The target is a WYL domain-containing protein from Planctomycetota.

Target sequence: MTTLTLDPVNSTTPAMVTSPRRRKAPTPQQMLRIAMLDSDQWAVELDYADSKGKRTRRTVSPIRFSTPDRFLGLCLCREQPRQFYLDRCSNIRIVRSDDIIMPVAMVQLDD

Starting nanobody, numbered sequentially along the chain: EVQLVESGGGLVQTGGSLRLSCTASGSSPPFAFMGWYRQVPGTQYELVAGILSSGSTLYEDSVKGRFTISRDNAKNTLYLQMNSLKPEDTGMYYCAGLDPDTNELSWGQGTQVTVSS

A model of the two together, with the target as the first chain:
Amino acid sequence: MTTLTLDPVNSTTPAMVTSPRRRKAPTPQQMLRIAMLDSDQWAVELDYADSKGKRTRRTVSPIRFSTPDRFLGLCLCREQPRQFYLDRCSNIRIVRSDDIIMPVAMVQLDD
Amino acid sequence: EVQLVESGGGLVQTGGSLRLSCTASGSSPPFAFMGWYRQVPGTQYELVAGILSSGSTLYEDSVKGRFTISRDNAKNTLYLQMNSLKPEDTGMYYCAGLDPDTNELSWGQGTQVTVSS
């Protein structure tokens, strides 16, 4: 730019930049949005802590965010819509809808 | 193993246009999501635009109407058409894809976009 034309170098030889190490996994919000917007192909599995701290592994088809920290989701284990608090979710994973075999067990995690 | 390679960055004046490309090479699953992220120095990475396996698209509010994400499945290539560029769009742009089996993002090495006044 200043004394030399850098555009051809920038255009023809990509800079060697390491991948962002701080963002190796998608955020919980991104994973939920993918499954919301593409629900025919994706659902999520997640660990959920109830109000008493009891943890279960659930399969959920997210429907929409109710607030930035809560979302409405179809709990496939119970086949009912429920509200989920994001701060009580952990270990969120995208799963293929075609791999889900009904009925889905709700797996207890507290041992 | 998949590699994502970005190209198309460069120096452009305010109001100009650039088209970024991201080509997937190697063995890769169908991604659940592909997108463009950017980082302005000293800031967090932000998702600029994304495309789902269904073809549905997502845009950051500040780029809606100016940027268009698209995909060419025959070429395994993701595009970002950037129009009406502003100095605020300056940053390193990264392509990323979500592997649905590992639940990890695969990242490219980035391409620099610089928008001058």
């Amino acid at each position: 730019m200043t004394t030399l034309t850098l555009d051809p170098v920038n255009s023809t030889t990509p800079a060697m930049v390491t991948s962002p190490r701080r963002r190796k996994a998608p955020t919980p919000q991104q994973m939920l949005r993918i499954a919301m917007l593409d629900s025919d192909q994706w659902a999520v599995e997640l660990d959920y802590a109830d109000s008493k701290g009891k943890r279960t592994r659930r399969t959920v088809s997210p429907i929409r965010f109710s607030t930035p920290d809560r979302f409405l989701g179809l709990c496939l284990c119970r086949e009912q819509p429920r509200q989920f608090y994001l701060d009580r979710c952990s270990n969120i994973r995208i799963v293929r809808s075609d791999d889900i075999i009904m009925p889905v067990a709700m797996v207890q995690l507290d041992d | 193993e998949v590699q994502l390679v970005e190209s198309g960055g460069g120096l452009v004046q305010t109001g100009g246009s650039l088209r970024l490309s991201c080509t997937a090479s190697g063995s890769s699953p169908p991604f659940a999501f592909m997108g463009w992220y950017r980082q302005v120095p000293g800031t967090q990475y932000e998702l600029v635009a994304g495309i789902l396996s269904s073809g549905s698209t997502l845009y950051e509010d500040s780029v809606k109407g100016r940027f268009t994400i698209s995909r060419d499945n025959a070429k395994n290539t993701l595009y970002l058409q950037m129009n009406s560029l502003k100095p605020e769009d300056t940053g390193m742009y990264y392509c990323a894809g979500l592997d649905p089996d590992t639940n990890e993002l695969s990242w490219g090495q980035g391409t620099q976009v610089t928008v001058s006044s």

All structures and binding outcomes here are computational predictions, and none has been measured.

## Candidate 1

Problem: The starting nanobody is the current lead. What does P100E in its CDR3 do?

Solution: The candidate ranks far lower. Proline packs against target W42 and R96, while the glutamate version has no reliable predicted pose. Glutamate could in principle pair with arginine, but proline's compact ring and rigid backbone probably matter more.

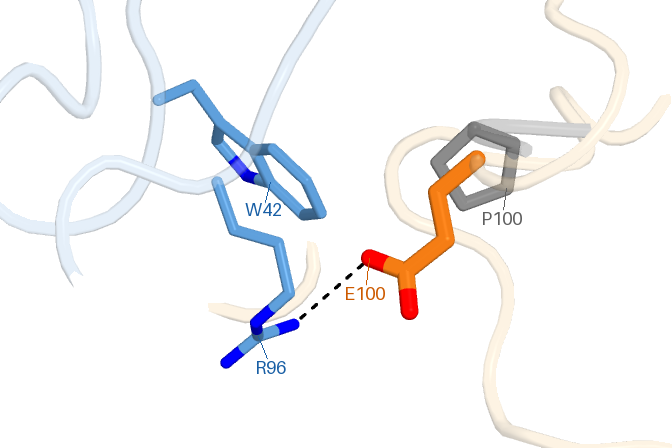
P100E beside target W42 and R96, with the old side chain gray, the new one orange and target residues blue. Each close-up shows one of several predicted models, with close polar atoms joined by dashes; the text counts only contacts that most of the models share.

## Candidate 2

Problem: How does L58D in CDR2 fare?

Solution: It ranks level with the current lead. Leucine rests on target L37, whereas aspartate only grazes target T2 and T3 in a shifted pose. That hydrophobic contact appears dispensable.

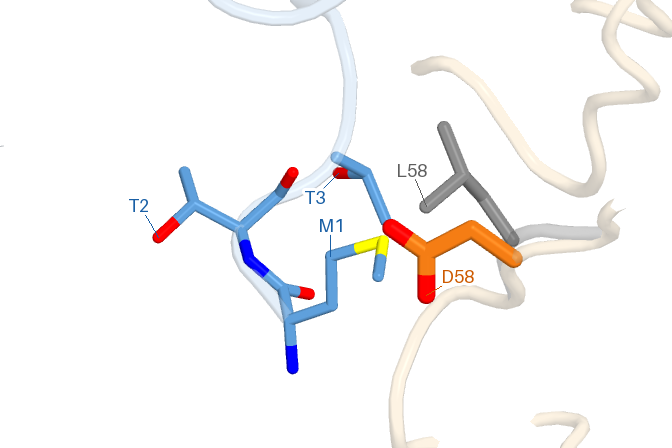
L58D near target M1, T2 and T3, with the old binder overlaid on the new pose.

## Candidate 3

Problem: What follows from E104L in CDR3?

Solution: The ranking hardly moves. Glutamate only brushes target K24, while leucine lies along target R23, K24 and A25. The pose shifts and binder W107 meets target R22, yet the extra packing brings no clear benefit.

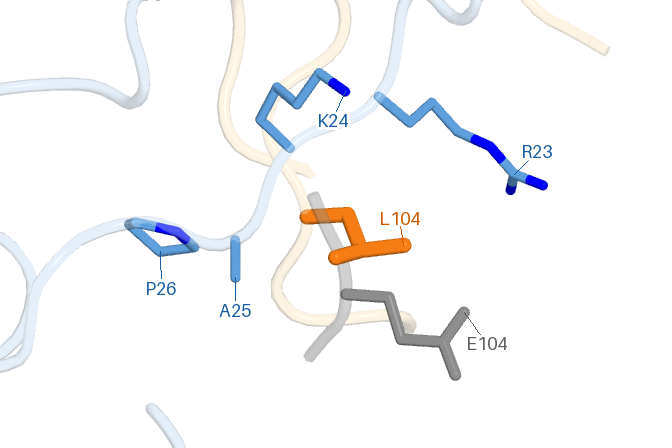
E104L beside target R23, K24, A25 and P26.

## Candidate 4

Problem: What happens when CDR3 takes both T102Y and N103L?

Solution: The pair ranks far lower, with no dependable pose. Binder T102 barely reaches target R93, but N103 packs against target M31, R93 and I94 and hydrogen-bonds to the I94 backbone. Leucine's side chain cannot make that bond, a plausible cause, though the bulky tyrosine may contribute.

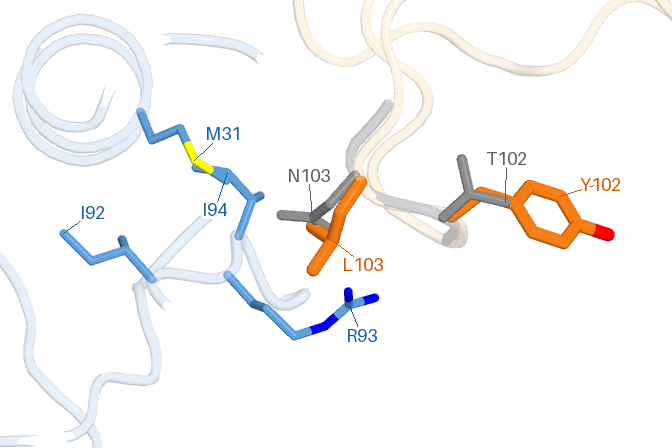
N103L and T102Y overlaid on the earlier pose, near target M31, I92, R93 and I94.

## Candidate 5

Problem: Does T102I alone change the ranking?

Solution: It stays about even. Like threonine, isoleucine skims target R93, and it also brushes R23. Binder L98 and E104 gain packing on target I94 and R23 respectively, while binder P100 loses target R96. Position 102 seems not to need its hydroxyl.

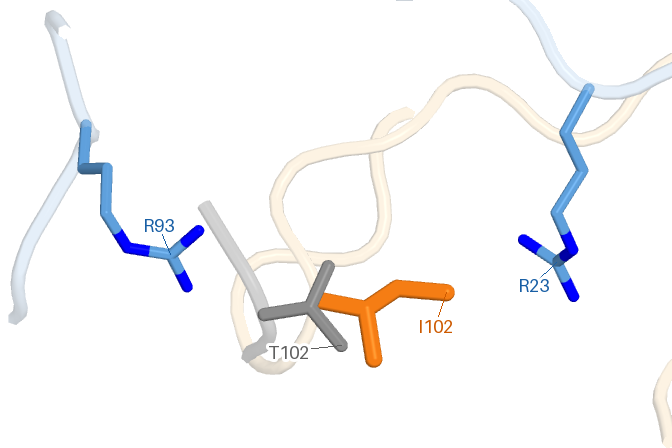
T102I near target R23 and R93.

## Candidate 6

Problem: How do N103R and L105R in CDR3 fare together?

Solution: They rank far lower, and no trustworthy pose emerges. In the current lead, N103 bonds to the backbone of target I94, while L105 packs on target P26 and pairs backbones with K24. Two long cations may suit this arginine-rich surface poorly, but their effects cannot be separated.

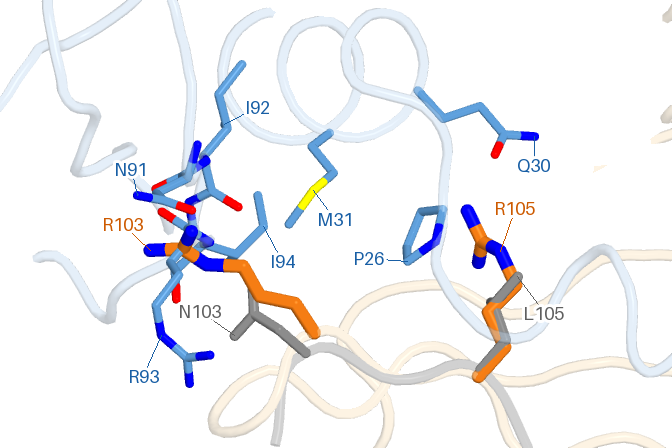
N103R and L105R overlaid on the earlier pose, near target P26, Q30, M31, R93 and I94.

## Candidate 7

Problem: What does T102Q in CDR3 bring?

Solution: The rank is essentially unchanged. Glutamine, like threonine, stays at the fringe of target R93. Binder L98, E104 and W107 gain contacts with target I94, R23 and R22 respectively, to no clear advantage. Position 102 thus tolerates both polar and nonpolar side chains.

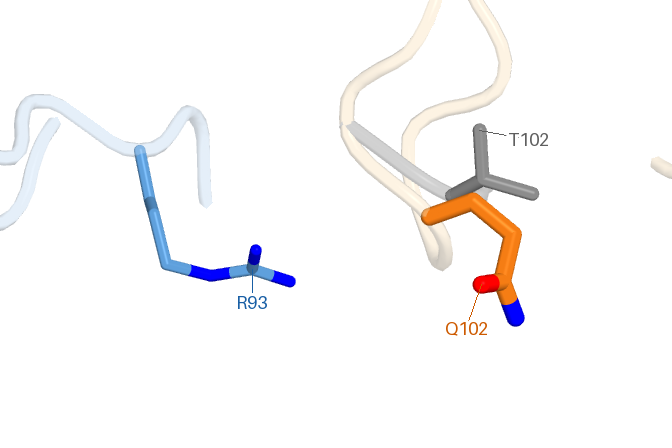
T102Q beside target R93.

## Candidate 8

Problem: Where does S53G in CDR2, combined with N103D in CDR3, place the nanobody?

Solution: It ranks far lower and lacks a credible pose. Binder S53 hydrogen-bonds to target D38, Q41 and W42, and glycine removes its hydroxyl. Aspartate keeps asparagine's shape but lacks the amide hydrogens to donate to target I94's backbone. Either loss could be responsible.

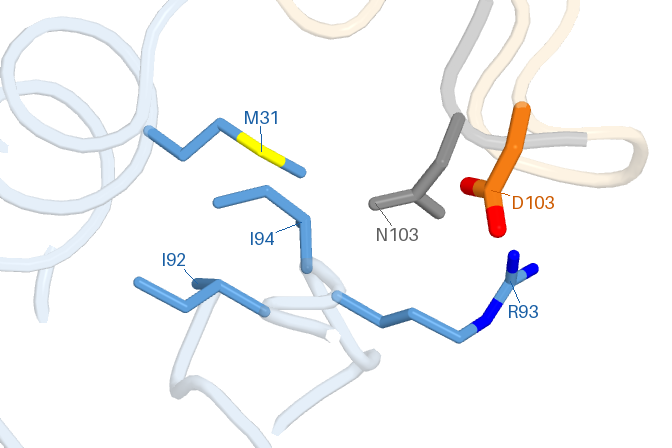
N103D overlaid on the earlier pose, near target M31, I92, R93 and I94.

## Candidate 9

Problem: What comes of A32I in CDR1 with N103Q in CDR3?

Solution: This candidate ranks lower. Both positions keep their partners, target W42 for 32 and target M31, R93 and I94 for 103. However, the pose shifts. Binder S56 gains packing on target L37, but binder Y37, L52 and S53 lose their respective contacts with target Q30, I34 and D38. The added bulk may nudge the nanobody out of place.

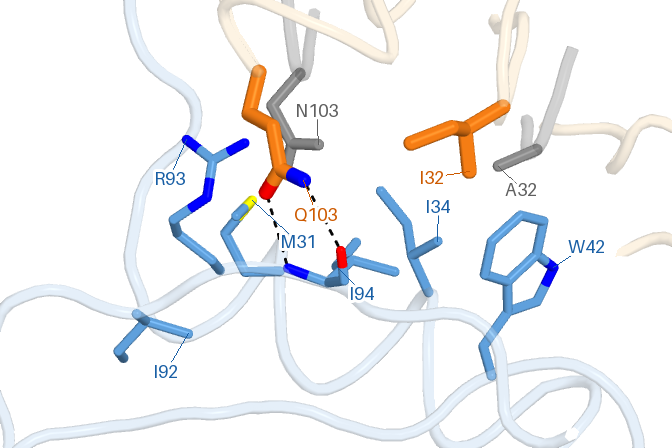
N103Q and A32I among target M31, I34, W42, I92, R93 and I94.

## Candidate 10

Problem: How does A32Y in CDR1 fare alongside E104W in CDR3?

Solution: The combination ranks far lower, with no reliable pose. Binder A32 already sits against target W42, so a tyrosine ring may not fit. E104 only grazes target K24, and tryptophan's share in the outcome is unknown.

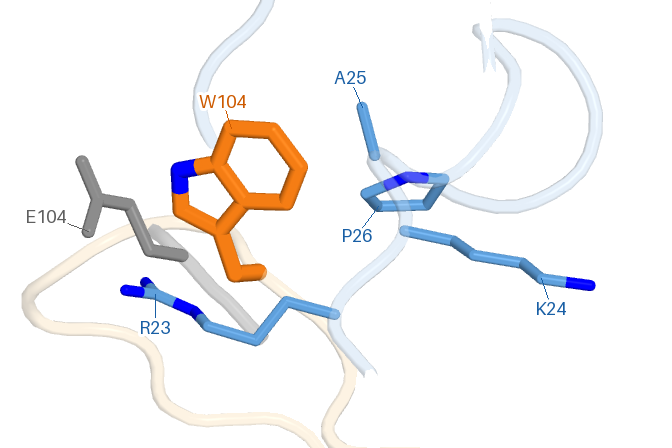
E104W beside target R23, K24, A25 and P26.

## Candidate 11

Problem: What is the effect of S56D in CDR2?

Solution: The nanobody ranks lower. Both side chains only skim target L37, but the pose moves, and hydrogen bonds from binder S53 to target Q41 and binder S54 to target D38 disappear. A negative charge near D38 may unsettle this polar network.

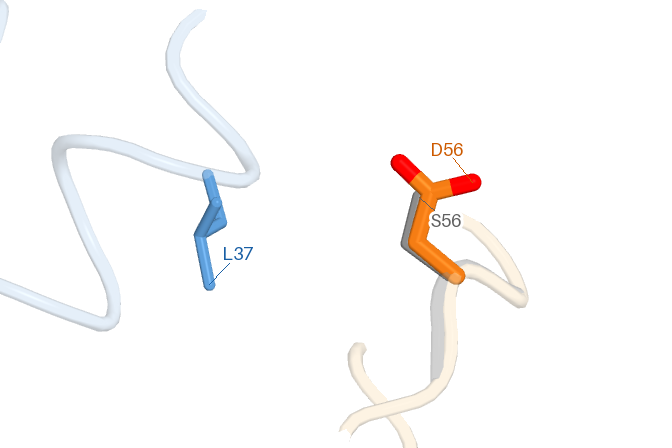
S56D near target L37, with the old binder overlaid on the new pose.

## Candidate 12

Problem: What results from S56W in CDR2 plus N103Y in CDR3?

Solution: The result ranks far lower, and its pose is uncertain. Large rings replace a serine at the edge of target L37 and an asparagine bonded to the backbone of target I94. Crowding or loss of that amide could explain it, though neither substitution is tested alone.

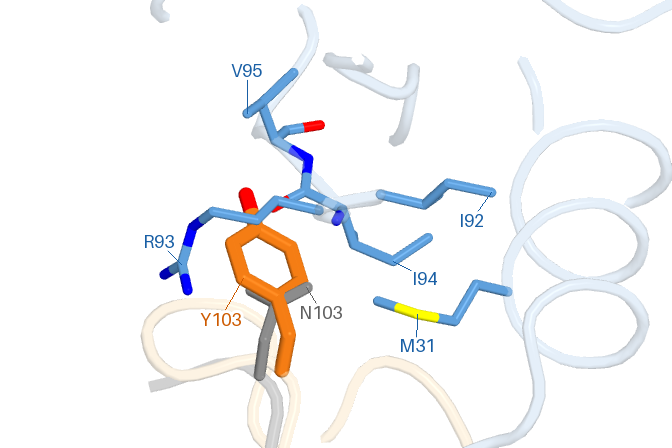
N103Y overlaid on the earlier pose, near target M31, I92, R93, I94 and V95.

## Candidate 13

Problem: How does the nanobody respond to A32V in CDR1 and D101S in CDR3?

Solution: It ranks far lower. Valine keeps alanine's contact with target W42 and adds I94. Serine, however, gives up aspartate's salt bridge to target R96 and its backbone hydrogen bond with R93. In the shifted pose, binder P100 also leaves R96, while binder L58 reaches target R33. The missing charge pair is a likely cause, although valine may share the blame.

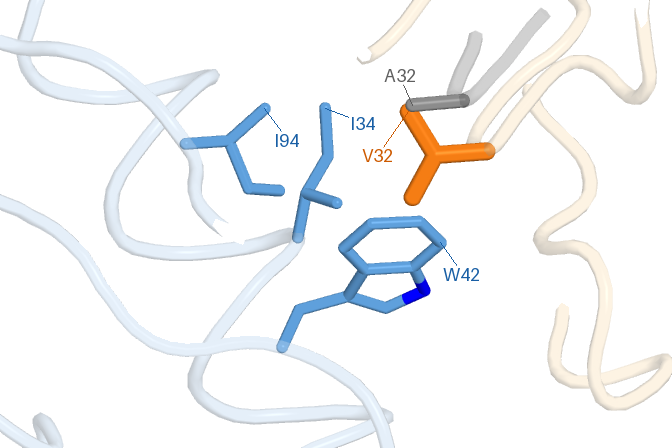
A32V beside target I34, W42 and I94.

## Candidate 14

Problem: What does N103Q in CDR3 do by itself?

Solution: It ranks higher and becomes the current lead. Glutamine keeps the hydrogen bond to target I94's backbone and the packing on R93, but no longer packs on M31 or I94. As the pose shifts, binder L98 settles on target I94 and binder W107 pairs backbones with target R22. Hydrogen bonds from binder S53 to target Q41 and binder D101 to target R93 are lost.

The longer amide may let the loop seat better, though similar gains elsewhere do not lift candidate 7. This result also points to A32I as the burden in candidate 9.

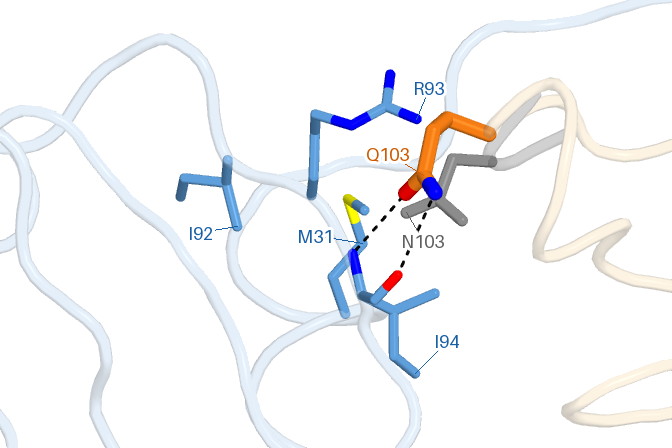
N103Q beside target M31, I92, R93 and I94.

## Candidate 15

Problem: With Q103 carried forward, what does P30L in CDR1 do?

Solution: It ranks about even with the current lead. Proline barely reaches target R96 and leucine makes no consistent contact, so this position appears peripheral.

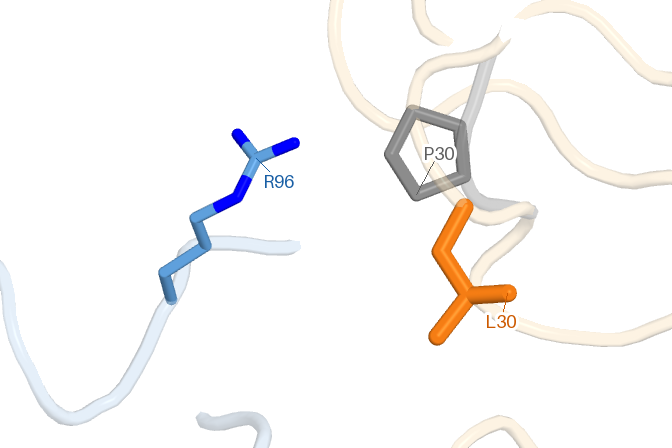
P30L near target R96.

## Candidate 16

Problem: How do A32F in CDR1 and Q103E in CDR3 compare with the current lead?

Solution: Together they rank far lower, without a dependable pose. Phenylalanine may crowd target W42, where alanine fits. Glutamate could attract target R93 but cannot donate glutamine's hydrogen bond to the I94 backbone. Either substitution might account for the drop.

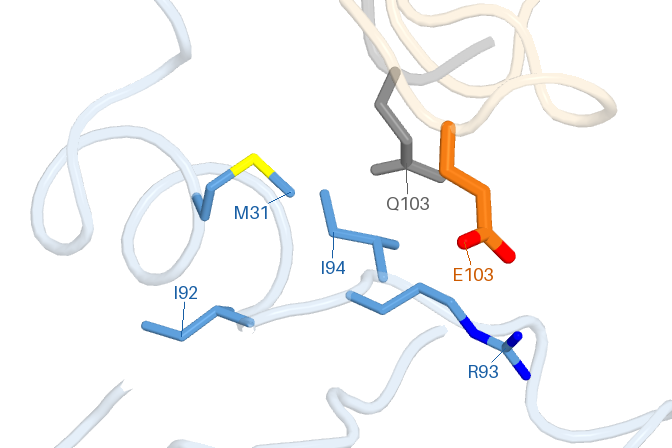
Q103E beside target M31, I92, R93 and I94.

## Candidate 17

Problem: What happens with S56I in CDR2 and E104Y in CDR3?

Solution: The pair ranks higher and becomes the current lead. Binder S56 has no stable contact, whereas isoleucine lightly touches target L37 and D38. Binder E104 packs on target R23 and forms a salt bridge with it, and tyrosine trades that bridge for packing along R23, K24 and A25. The pose shifts, and binder E1 and S106 lose their bonds to R23.

An aromatic ring can lie well against long basic side chains. Still, leucine reaches the same residues in candidate 3 without benefit, and neither substitution can be credited alone.

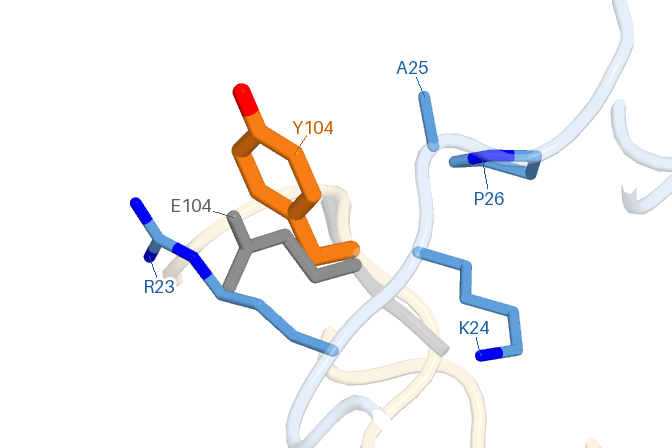
E104Y beside target R23, K24, A25 and P26.

## What the target wants

The best design carries S56I, N103Q and E104Y. It ranks far higher than the start and has a confidently predicted interface.

Final sequence: EVQLVESGGGLVQTGGSLRLSCTASGSSPPFAFMGWYRQVPGTQYELVAGILSSGITLYEDSVKGRFTISRDNAKNTLYLQMNSLKPEDTGMYYCAGLDPDTQYLSWGQGTQVTVSS

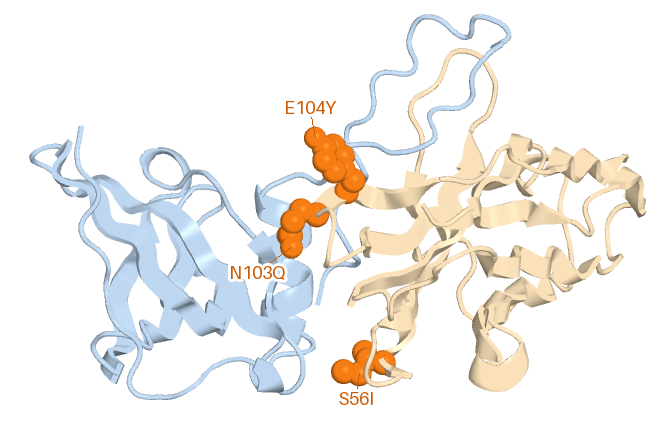
The final complex, with the target pale blue, the binder pale orange and the substituted side chains as orange spheres.

The predictions favor a CDR3 that grips the target's strands with proline at 100 against W42 and R96, an acid at 101 for R96, and a neutral amide at 103, preferably glutamine, for the I94 backbone. Along the target's R22 to P26 loop, binder Y104, L105 and W107 supply packing, and the last two add backbone hydrogen bonds.

At the target's helix and the residues just beyond it, the favored design uses hydrophobic binder F33 and L52 against I34, binder Y37 to bond with Q30, and serines at 53 and 54 beside D38. Isoleucine at 56 is favored in combination with Y104, while binder positions 30, 58 and 102 tolerate the single substitutions tried.

The predictions argue against an acid at binder position 56 or 100. They also discourage enlarging A32, removing the charge at 101 or replacing the amide at 103, although those warnings come from paired substitutions.